Editing a minibinder against a toxin from Alphaproteobacteria

The target, a toxin from Alphaproteobacteria or possibly one domain of it, had this sequence: MKTAVLSPLAQSDLDDIWSHSVSEWGVRRTSNYVVAIRDAIAQLADTPLIAKDCGDIKPGHRKYGVGSHVVFFKVTPDGIDIVRILHQRMDAGRHLV

The starting design was a 69-residue minibinder: MSEEEKKKLVKKAFEKIKKLFKGKSREEAVNILYEYINATYFGMEIRGLPFEFSREDAEKYFDEFEKEQ

Here is the predicted structure of the unmutated complex.
């Protein structure tokens, strides 16, 4: 089974998504949203080619949208490395550089 | 995972979200801690090991860390 490894920054991104969303949506809806992101990451580990290549932003990277966020990752021999999980309105060039 | 390592992770989580406990009952606050940890802590290379976190764990650690505040 392929694995997904979250970088420290990607883990922090996920924590921030949960923390900021809970004030708007409450605990249950926020947790469901974050779990949906984690489920998408698991799918990407198994089938990374469903994600778009974003090598024009940073070589070797792919991106995949989940809700209002975009998961940026690299493919590895054992699965994927999650680099960042950024809001779709954020400038990926600034945050992936 | 050792019990000490688990306690450190839970304490970091508690400190991150404790502002959300304001105005909440104990039961609500314990649920917030439980849901946060189960939603956000998963599969990190640094932690490498399965992370099991029960409702009983949430109750135990919440009471311990709340007392420390």
């Amino acid at each position: 089974m392929k694995t997904a490894v979250l970088s420290p920054l990607a883990q922090s991104d996920l924590d921030d998504i949960w923390s900021h969303s809970v004030s708007e949506w409450g605990v249950r809806r926020t947790s469901n949203y974050v779990v949906a992101i984690r489920d998408a990451i698991a799918q990407l580990a198994d089938t990374p080619l469903i994600a778009k290549d974003c090598g024009d932003i940073k070589p070797g990277h792919r991106k995949y949208g989940v809700g209002s966020h975009v998961v940026f990752f690299k493919v590895t021999p054992d699965g994927i490395d999650i680099v960042r999980i950024l809001h779709q309105r954020m400038d990926a060039g600034r945050h992936l550089v | 995972m050792s019990e000490e390592e688990k306690k450190k992770l839970v304490k970091k989580a508690f400190e991150k979200i404790k502002k959300l406990f304001k105005g909440k009952s104990r039961e609500e606050a314990v649920n917030i801690l439980y849901e946060y940890i189960n939603a956000t802590y998963f599969g990190m290379e640094i932690r490498g090991l399965p992370f099991e976190f029960s409702r009983e764990d949430a109750e135990k650690y919440f009471d311990e860390f709340e007392k420390e505040q």

The site lay mainly on two helical stretches of the target, Q11 to S23 and V27 to I41, with a strand from T3 to L6 alongside. From the binder's first helix, K16 and L20 reached the first stretch. Its second helix lay against target Q11, D15, W18, V27, S31, V34 and R38, and the following loop ran toward the strand. All structures and binding effects described here were predicted by computation, and none was measured. Each trial was made on the best design so far, called the current lead, and edit positions always refer to the binder.

Trial 1. The first edit was G to I at position 43, in the loop, where the glycine only grazed target A4. Predicted binding was essentially unchanged, and the starting design remained the current lead. The isoleucine rested against target L6, and binder E35 picked up a salt bridge with target R28, but neither brought a net gain.

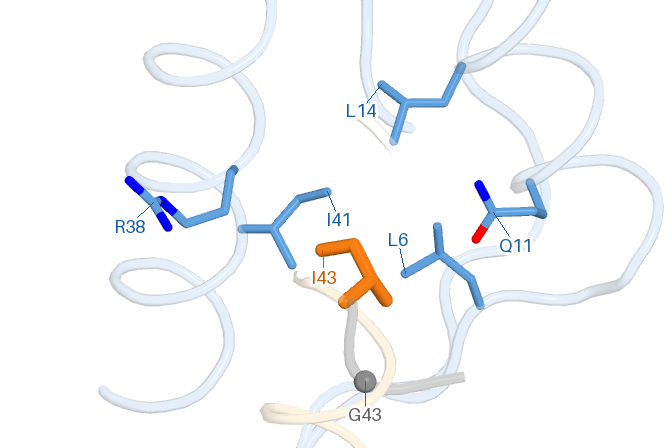
G to I at position 43 near target L6, Q11, L14, R38 and I41, with the old side chain in gray, the new one in orange and target residues in blue. Each close-up shows one of several predicted models, with close polar atoms joined by dashes; the text follows the consensus of the predictions, so the two can differ.

Trial 2. G to L at position 43 was paired with L to E at position 49. The glycine had brushed target A4, and the leucine, farther along the loop, had no lasting contact. The pair was computed to be about neutral and was dropped. Binder L43 skimmed target A4, V5 and L6, E49 found no partner, and K16 stopped packing on target D15. Extra bulk at position 43 again seemed to offer little.

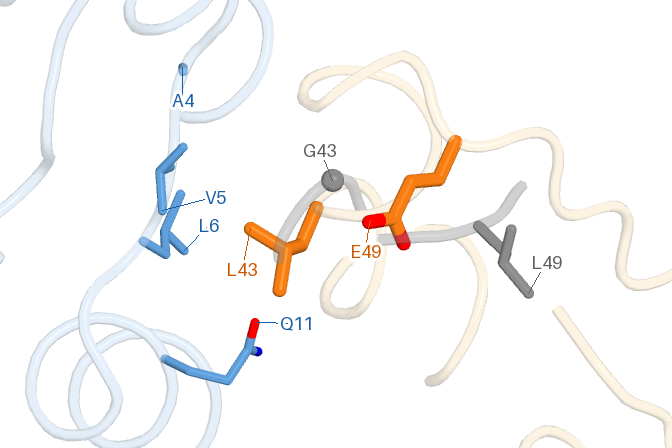
G to L at position 43 and L to E at position 49, with target A4, V5, L6 and Q11.

Trial 3. Next came T to I at position 40, in the second helix. The threonine lay against target W18 and made a backbone hydrogen bond to target Q11. With predicted binding about the same, the current lead stayed. The isoleucine packed on target L14, D15 and W18, but the hydrogen bond went, as did the contact of binder A39 with target S31. Gains and losses may have canceled.

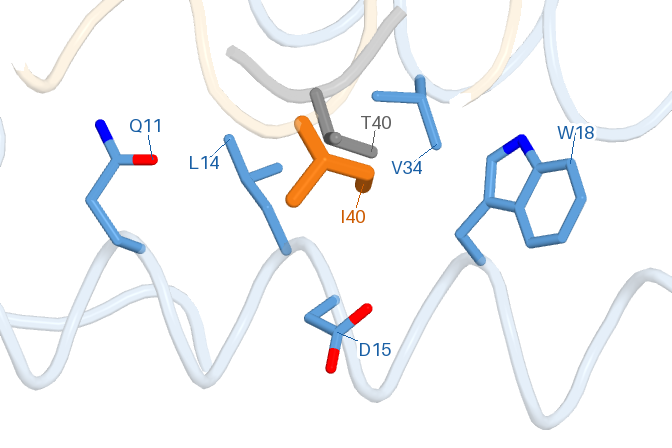
T to I at position 40, among target Q11, L14, D15, W18 and V34.

Trial 4. The edit was A to K at position 39, where the alanine sat against target S31 and V34, with a backbone hydrogen bond to target R38. It was computed to be unfavorable and was rejected. No reliable pose emerged. A long, positive side chain probably had little room there, and the nearby arginine may have repelled it.

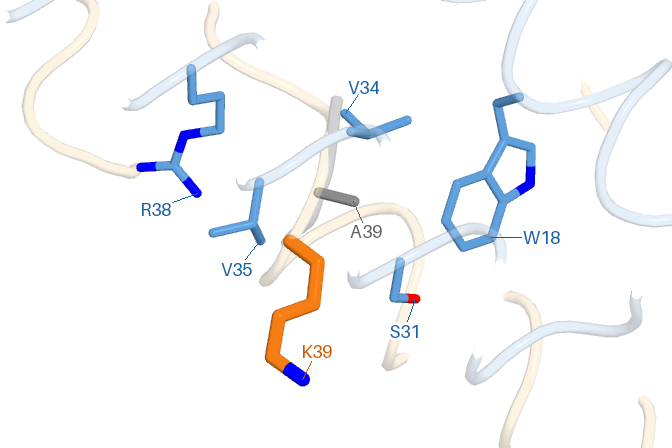
A to K at position 39, with target W18, S31, V34, V35 and R38.

Trial 5. In the first helix, the edit was L to F at position 20, whose leucine touched target V22. Predicted binding improved, and this design became the current lead. The phenylalanine kept V22 and also reached target W18 and S19. Its broad ring probably covered more of this largely nonpolar patch than leucine could.

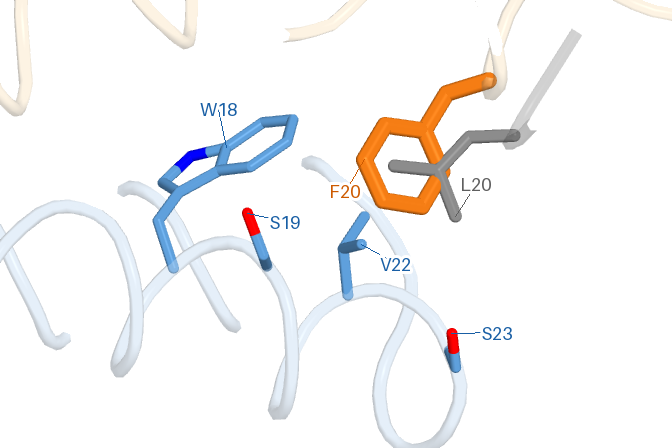
L to F at position 20, beside target W18, S19, V22 and S23.

Trial 6. I to V at position 46 shortened a loop side chain that rested on target V5. Predicted binding hardly moved, and the edit was not kept. The valine held no consistent contact with the target, which suggested that the touch on V5 had been worth little.

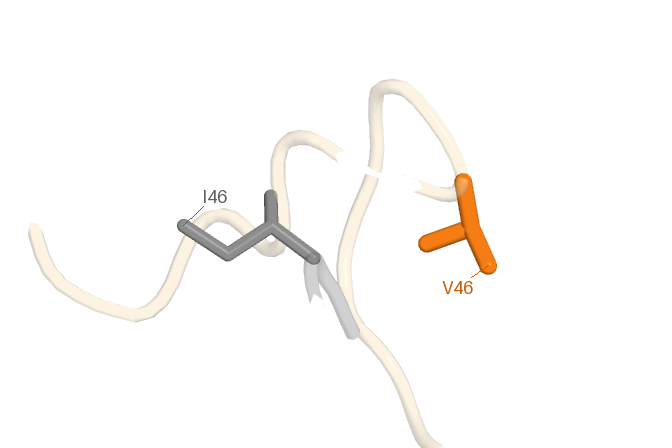
I to V at position 46, with the old binder laid onto the new pose and no target residue close enough to draw.

Trial 7. Y to V at position 36 replaced a second-helix tyrosine that packed on target W18 and hydrogen-bonded to target D15. Predicted binding was sharply reduced, so the tyrosine stayed. The complex could not be modelled with confidence. Valine was probably too short to reach the tryptophan, and its branching next to the backbone suits a helix poorly.

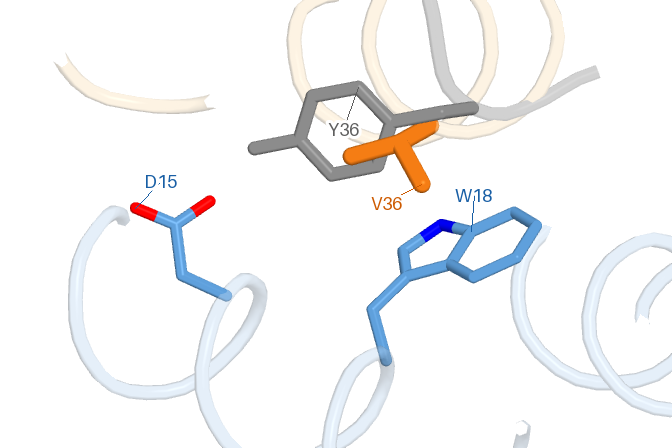
Y to V at position 36, opposite target D15 and W18.

Trial 8. This trial made E to N at position 35, where the glutamate lay against target V27. The edit was computed to be unfavorable and was discarded. The asparagine still touched V27, so the contacts did not explain the result. Asparagine's weaker helix preference, or the loss of negative charge near target R28, may have mattered.

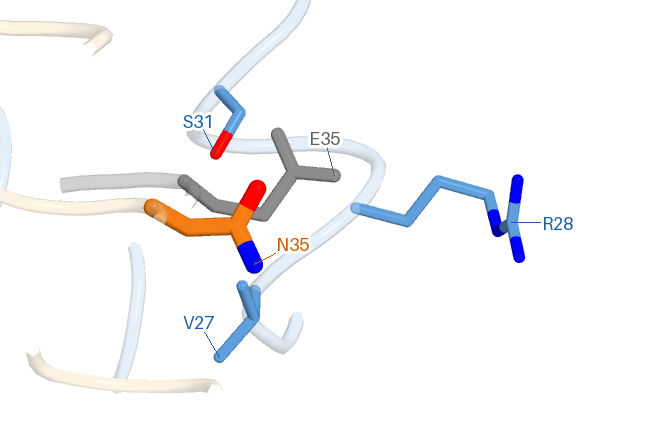
E to N at position 35, near target V27, R28 and S31.

Trial 9. Y to M at position 36 came with R to Q at position 47. The tyrosine engaged target D15 and W18, while the loop arginine only brushed target T3. Predicted binding was roughly unchanged, and neither edit was carried forward. The methionine packed on D15 and W18 without the hydrogen bond, and binder Q47 grazed target T3 and A4. Binder K16 gained hydrogen bonds to target S12 and binder I17 met target S19, while binder F20 and I32 left target W18 and V27, respectively. A long, nonpolar side chain apparently could stand in for the tyrosine.

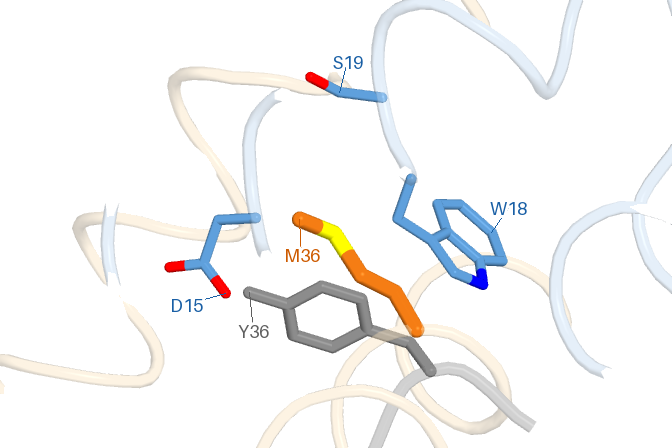
Y to M at position 36, with target D15, W18 and S19.

Trial 10. The edits were Y to P at position 36 and R to K at position 47, replacing the same tyrosine on target D15 and W18 and the same arginine near target T3. Together they were computed to be strongly unfavorable and were set aside. No dependable pose was found. Proline was the likelier cause, since it disrupts a helix and has little reach, though the edits were not separated.

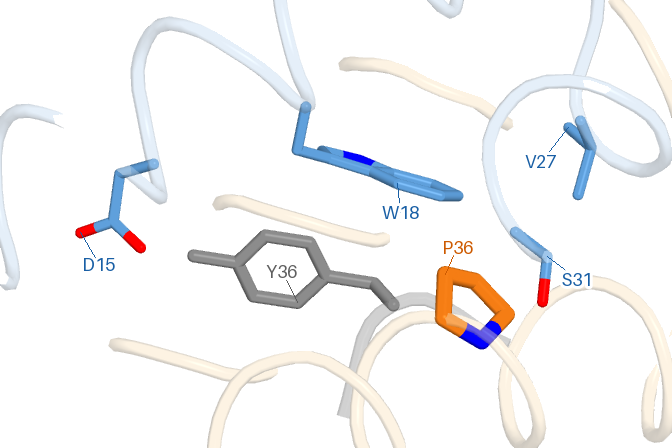
Y to P at position 36, with target D15, W18, V27 and S31.

Trial 11. F to G at position 42 and G to S at position 43 altered the start of the loop. The phenylalanine leaned on target R38, and the glycine had no regular partner in the current lead. The computed effect was close to neutral, and the pair was not retained. Binder G42 made a backbone hydrogen bond to target R38, and binder S43 and I46 packed on that arginine. The loop seemed to make up for the missing ring by rearranging.

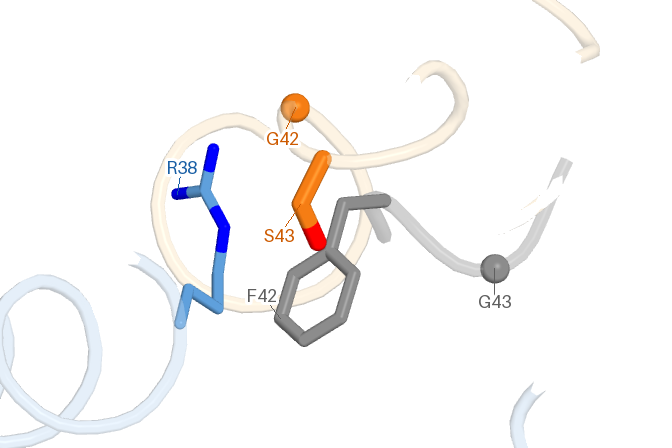
F to G at position 42 and G to S at position 43 beside target R38, with the old binder laid onto the new pose.

Trial 12. K to E at position 16 was combined with E to Y at position 35. In the current lead, the lysine packed on and formed a salt bridge with target D15, and the glutamate touched target V27. Predicted binding fell steeply, and both edits were rejected. The pose was too uncertain to read. A negative charge facing target D15 and D16 would be expected to repel them, but the tyrosine could also have contributed.

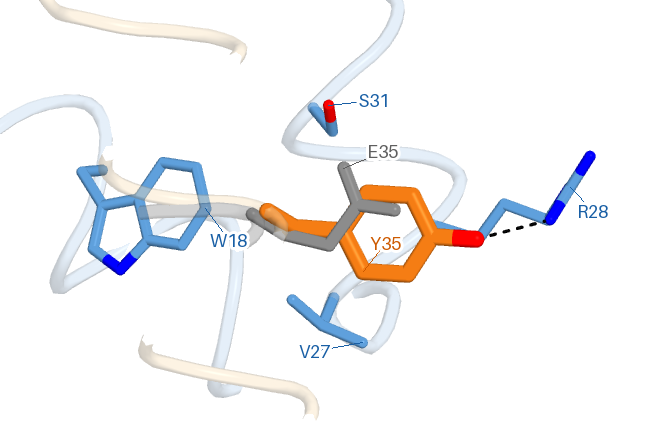
E to Y at position 35, with target W18, V27, R28 and S31.

Trial 13. Y to V at position 36 was tried with I to M at position 46. The tyrosine contacted target D15 and W18, and the isoleucine target V5. The combination was computed to be highly unfavorable, leaving the current lead in place. Again there was no trustworthy pose. The valine alone had done comparable damage in trial 7, and the methionine evidently did not rescue it.

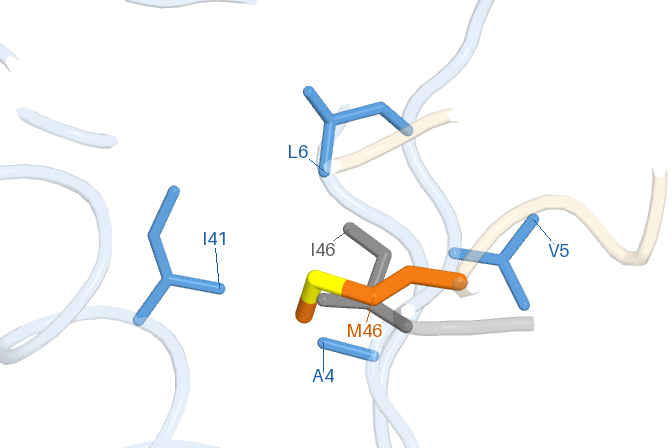
I to M at position 46, near target A4, V5, L6 and I41.

Trial 14. Y to F at position 36 was made along with F to G at position 42. The tyrosine packed on target W18 and hydrogen-bonded to target D15, and the phenylalanine lay on target R38. The pair was computed to be favorable, and both edits entered the current lead. Binder F36 packed on D15 and W18, G42 made a backbone hydrogen bond to target R38, and binder M44 reached target L6. Binder F20 lost target W18, and binder I32 its packing on target V27. The hydroxyl at position 36 thus appeared dispensable, and glycine may have let the loop settle, but neither edit could be credited alone.

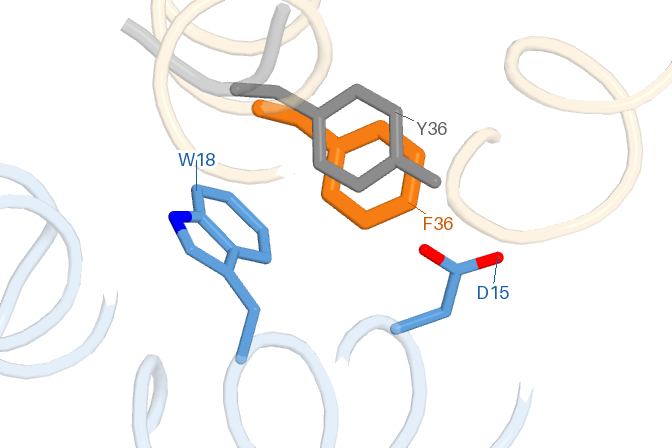
Y to F at position 36, facing target D15 and W18.

Trial 15. The edit was A to I at position 39, where the alanine nestled against target S31 and V34. Predicted binding was greatly reduced, and alanine was retained. No convincing pose was obtained. Since both a charged and a nonpolar replacement had fared badly, size was the likely problem where the two helices came so close.

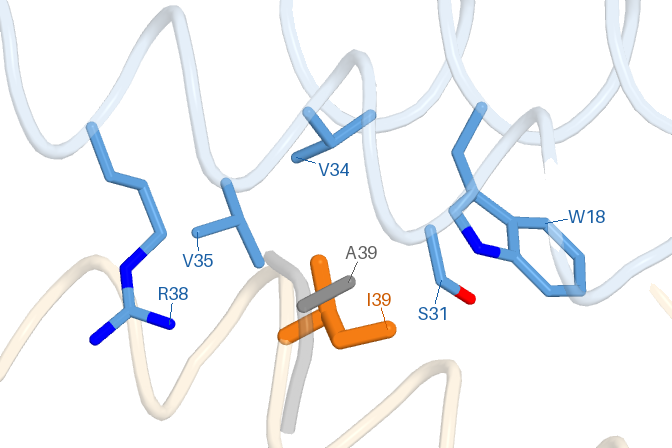
A to I at position 39, among target W18, S31, V34, V35 and R38.

Trial 16. I to K at position 32 and Y to F at position 41 both fell in the second helix. The isoleucine lightly touched target W18 and V27, and the tyrosine packed on target Q11. This pair was computed to be very unfavorable and was dropped. Binder K32 skimmed target W18, V22 and V27, F41 only grazed target Q11 and R38, and binder I46 met target I41. A charge beside a nonpolar patch, a looser hold on Q11, or both could have been responsible.

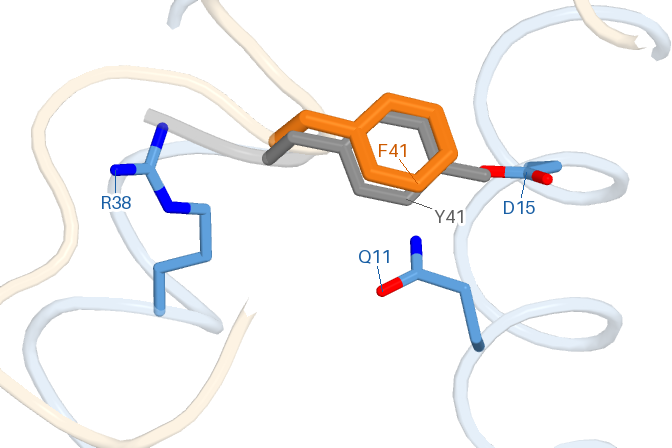
Y to F at position 41, with target Q11, D15 and R38.

Trial 17. Y to R at position 41 replaced the tyrosine resting on target Q11. Predicted binding was improved, making this the current lead. The arginine kept the packing on Q11 and added a salt bridge to target D15. It probably suited the spot because its long stem could lie along the glutamine while its positive tip reached the acid.

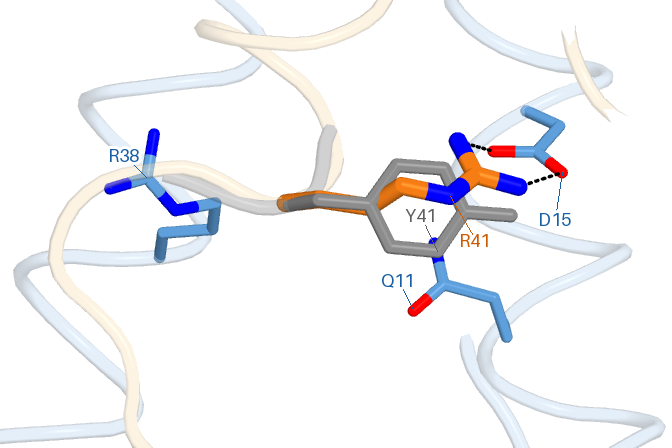
Y to R at position 41, near target Q11, D15 and R38.

Trial 18. R to F at position 41 exchanged that arginine, with its contacts to target Q11 and D15, for an aromatic ring. A large reduction in binding was predicted, and the arginine stayed. The phenylalanine still packed on Q11 but could form no salt bridge, supporting the idea that the charge pairing mattered.

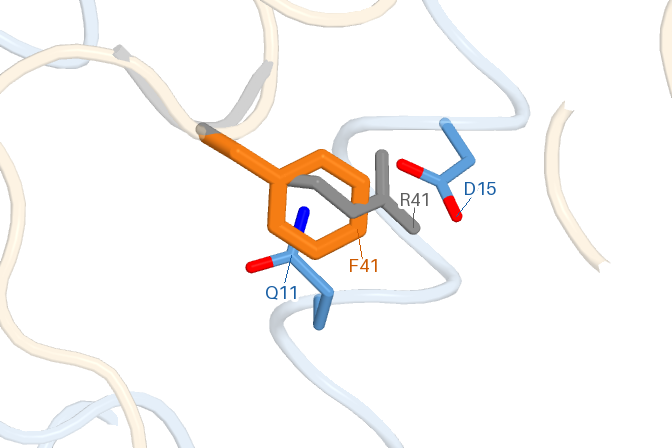
R to F at position 41, beside target Q11 and D15.

Trial 19. T to I at position 40 was made on the current lead, where the threonine still touched target W18 and made its backbone hydrogen bond to target Q11. The edit was computed to be strongly unfavorable and was not kept. The isoleucine packed only on target L14, the hydrogen bond vanished, and binder R41 lost its packing on Q11. The same edit had been neutral in trial 3, where it also reached target D15 and W18, so the remodelled interface seemed less able to accommodate it.

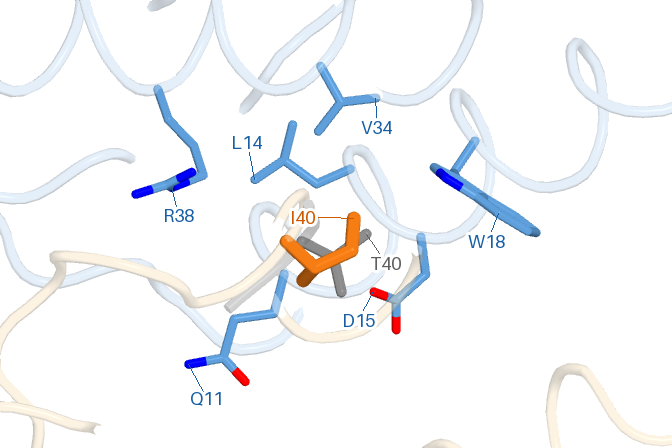
T to I at position 40, with target Q11, L14, D15, W18, V34 and R38.

The best design overall came from trial 17 and carried L to F at position 20, Y to F at position 36, Y to R at position 41 and F to G at position 42. Its predicted binding was far better than that of the start, and its interface was modelled with confidence. Its sequence was: MSEEEKKKLVKKAFEKIKKFFKGKSREEAVNILYEFINATRGGMEIRGLPFEFSREDAEKYFDEFEKEQ

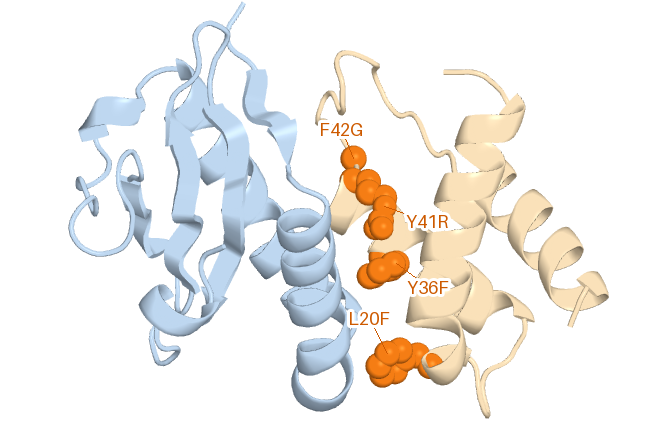
The whole final complex, with the target in pale blue, the binder in pale orange and the side chains that differ from the start as orange spheres.

The predictions favored a binder that covered target W18 and V22 with nonpolar side chains and met target D15 with positive charge. Binder I17, I32, F36 and T40 gathered around W18, while F20 covered target S19 and V22. Position 36 called for a large, mostly nonpolar residue, with phenylalanine in the best design and methionine tolerated. Binder R41 and K16 both paired with D15, the arginine with the more direct support. Position 39 needed to stay small against target S31 and V34, and the preferred residues at positions 40 and 35 were threonine by target Q11 and glutamate by target V27. Binder N38, A39 and G42 held target R38 through backbone hydrogen bonds, with M44 packing on target L6 and R38.

The predictions argued against valine or proline at position 36, bulk at 39, asparagine at 35, isoleucine at 40 in the final setting, and phenylalanine at 41. Less certainly, since these came in paired edits, they also argued against an acid at 16 and a lysine at 32. Adding or trimming loop contacts with the target's strand made little computed difference on its own.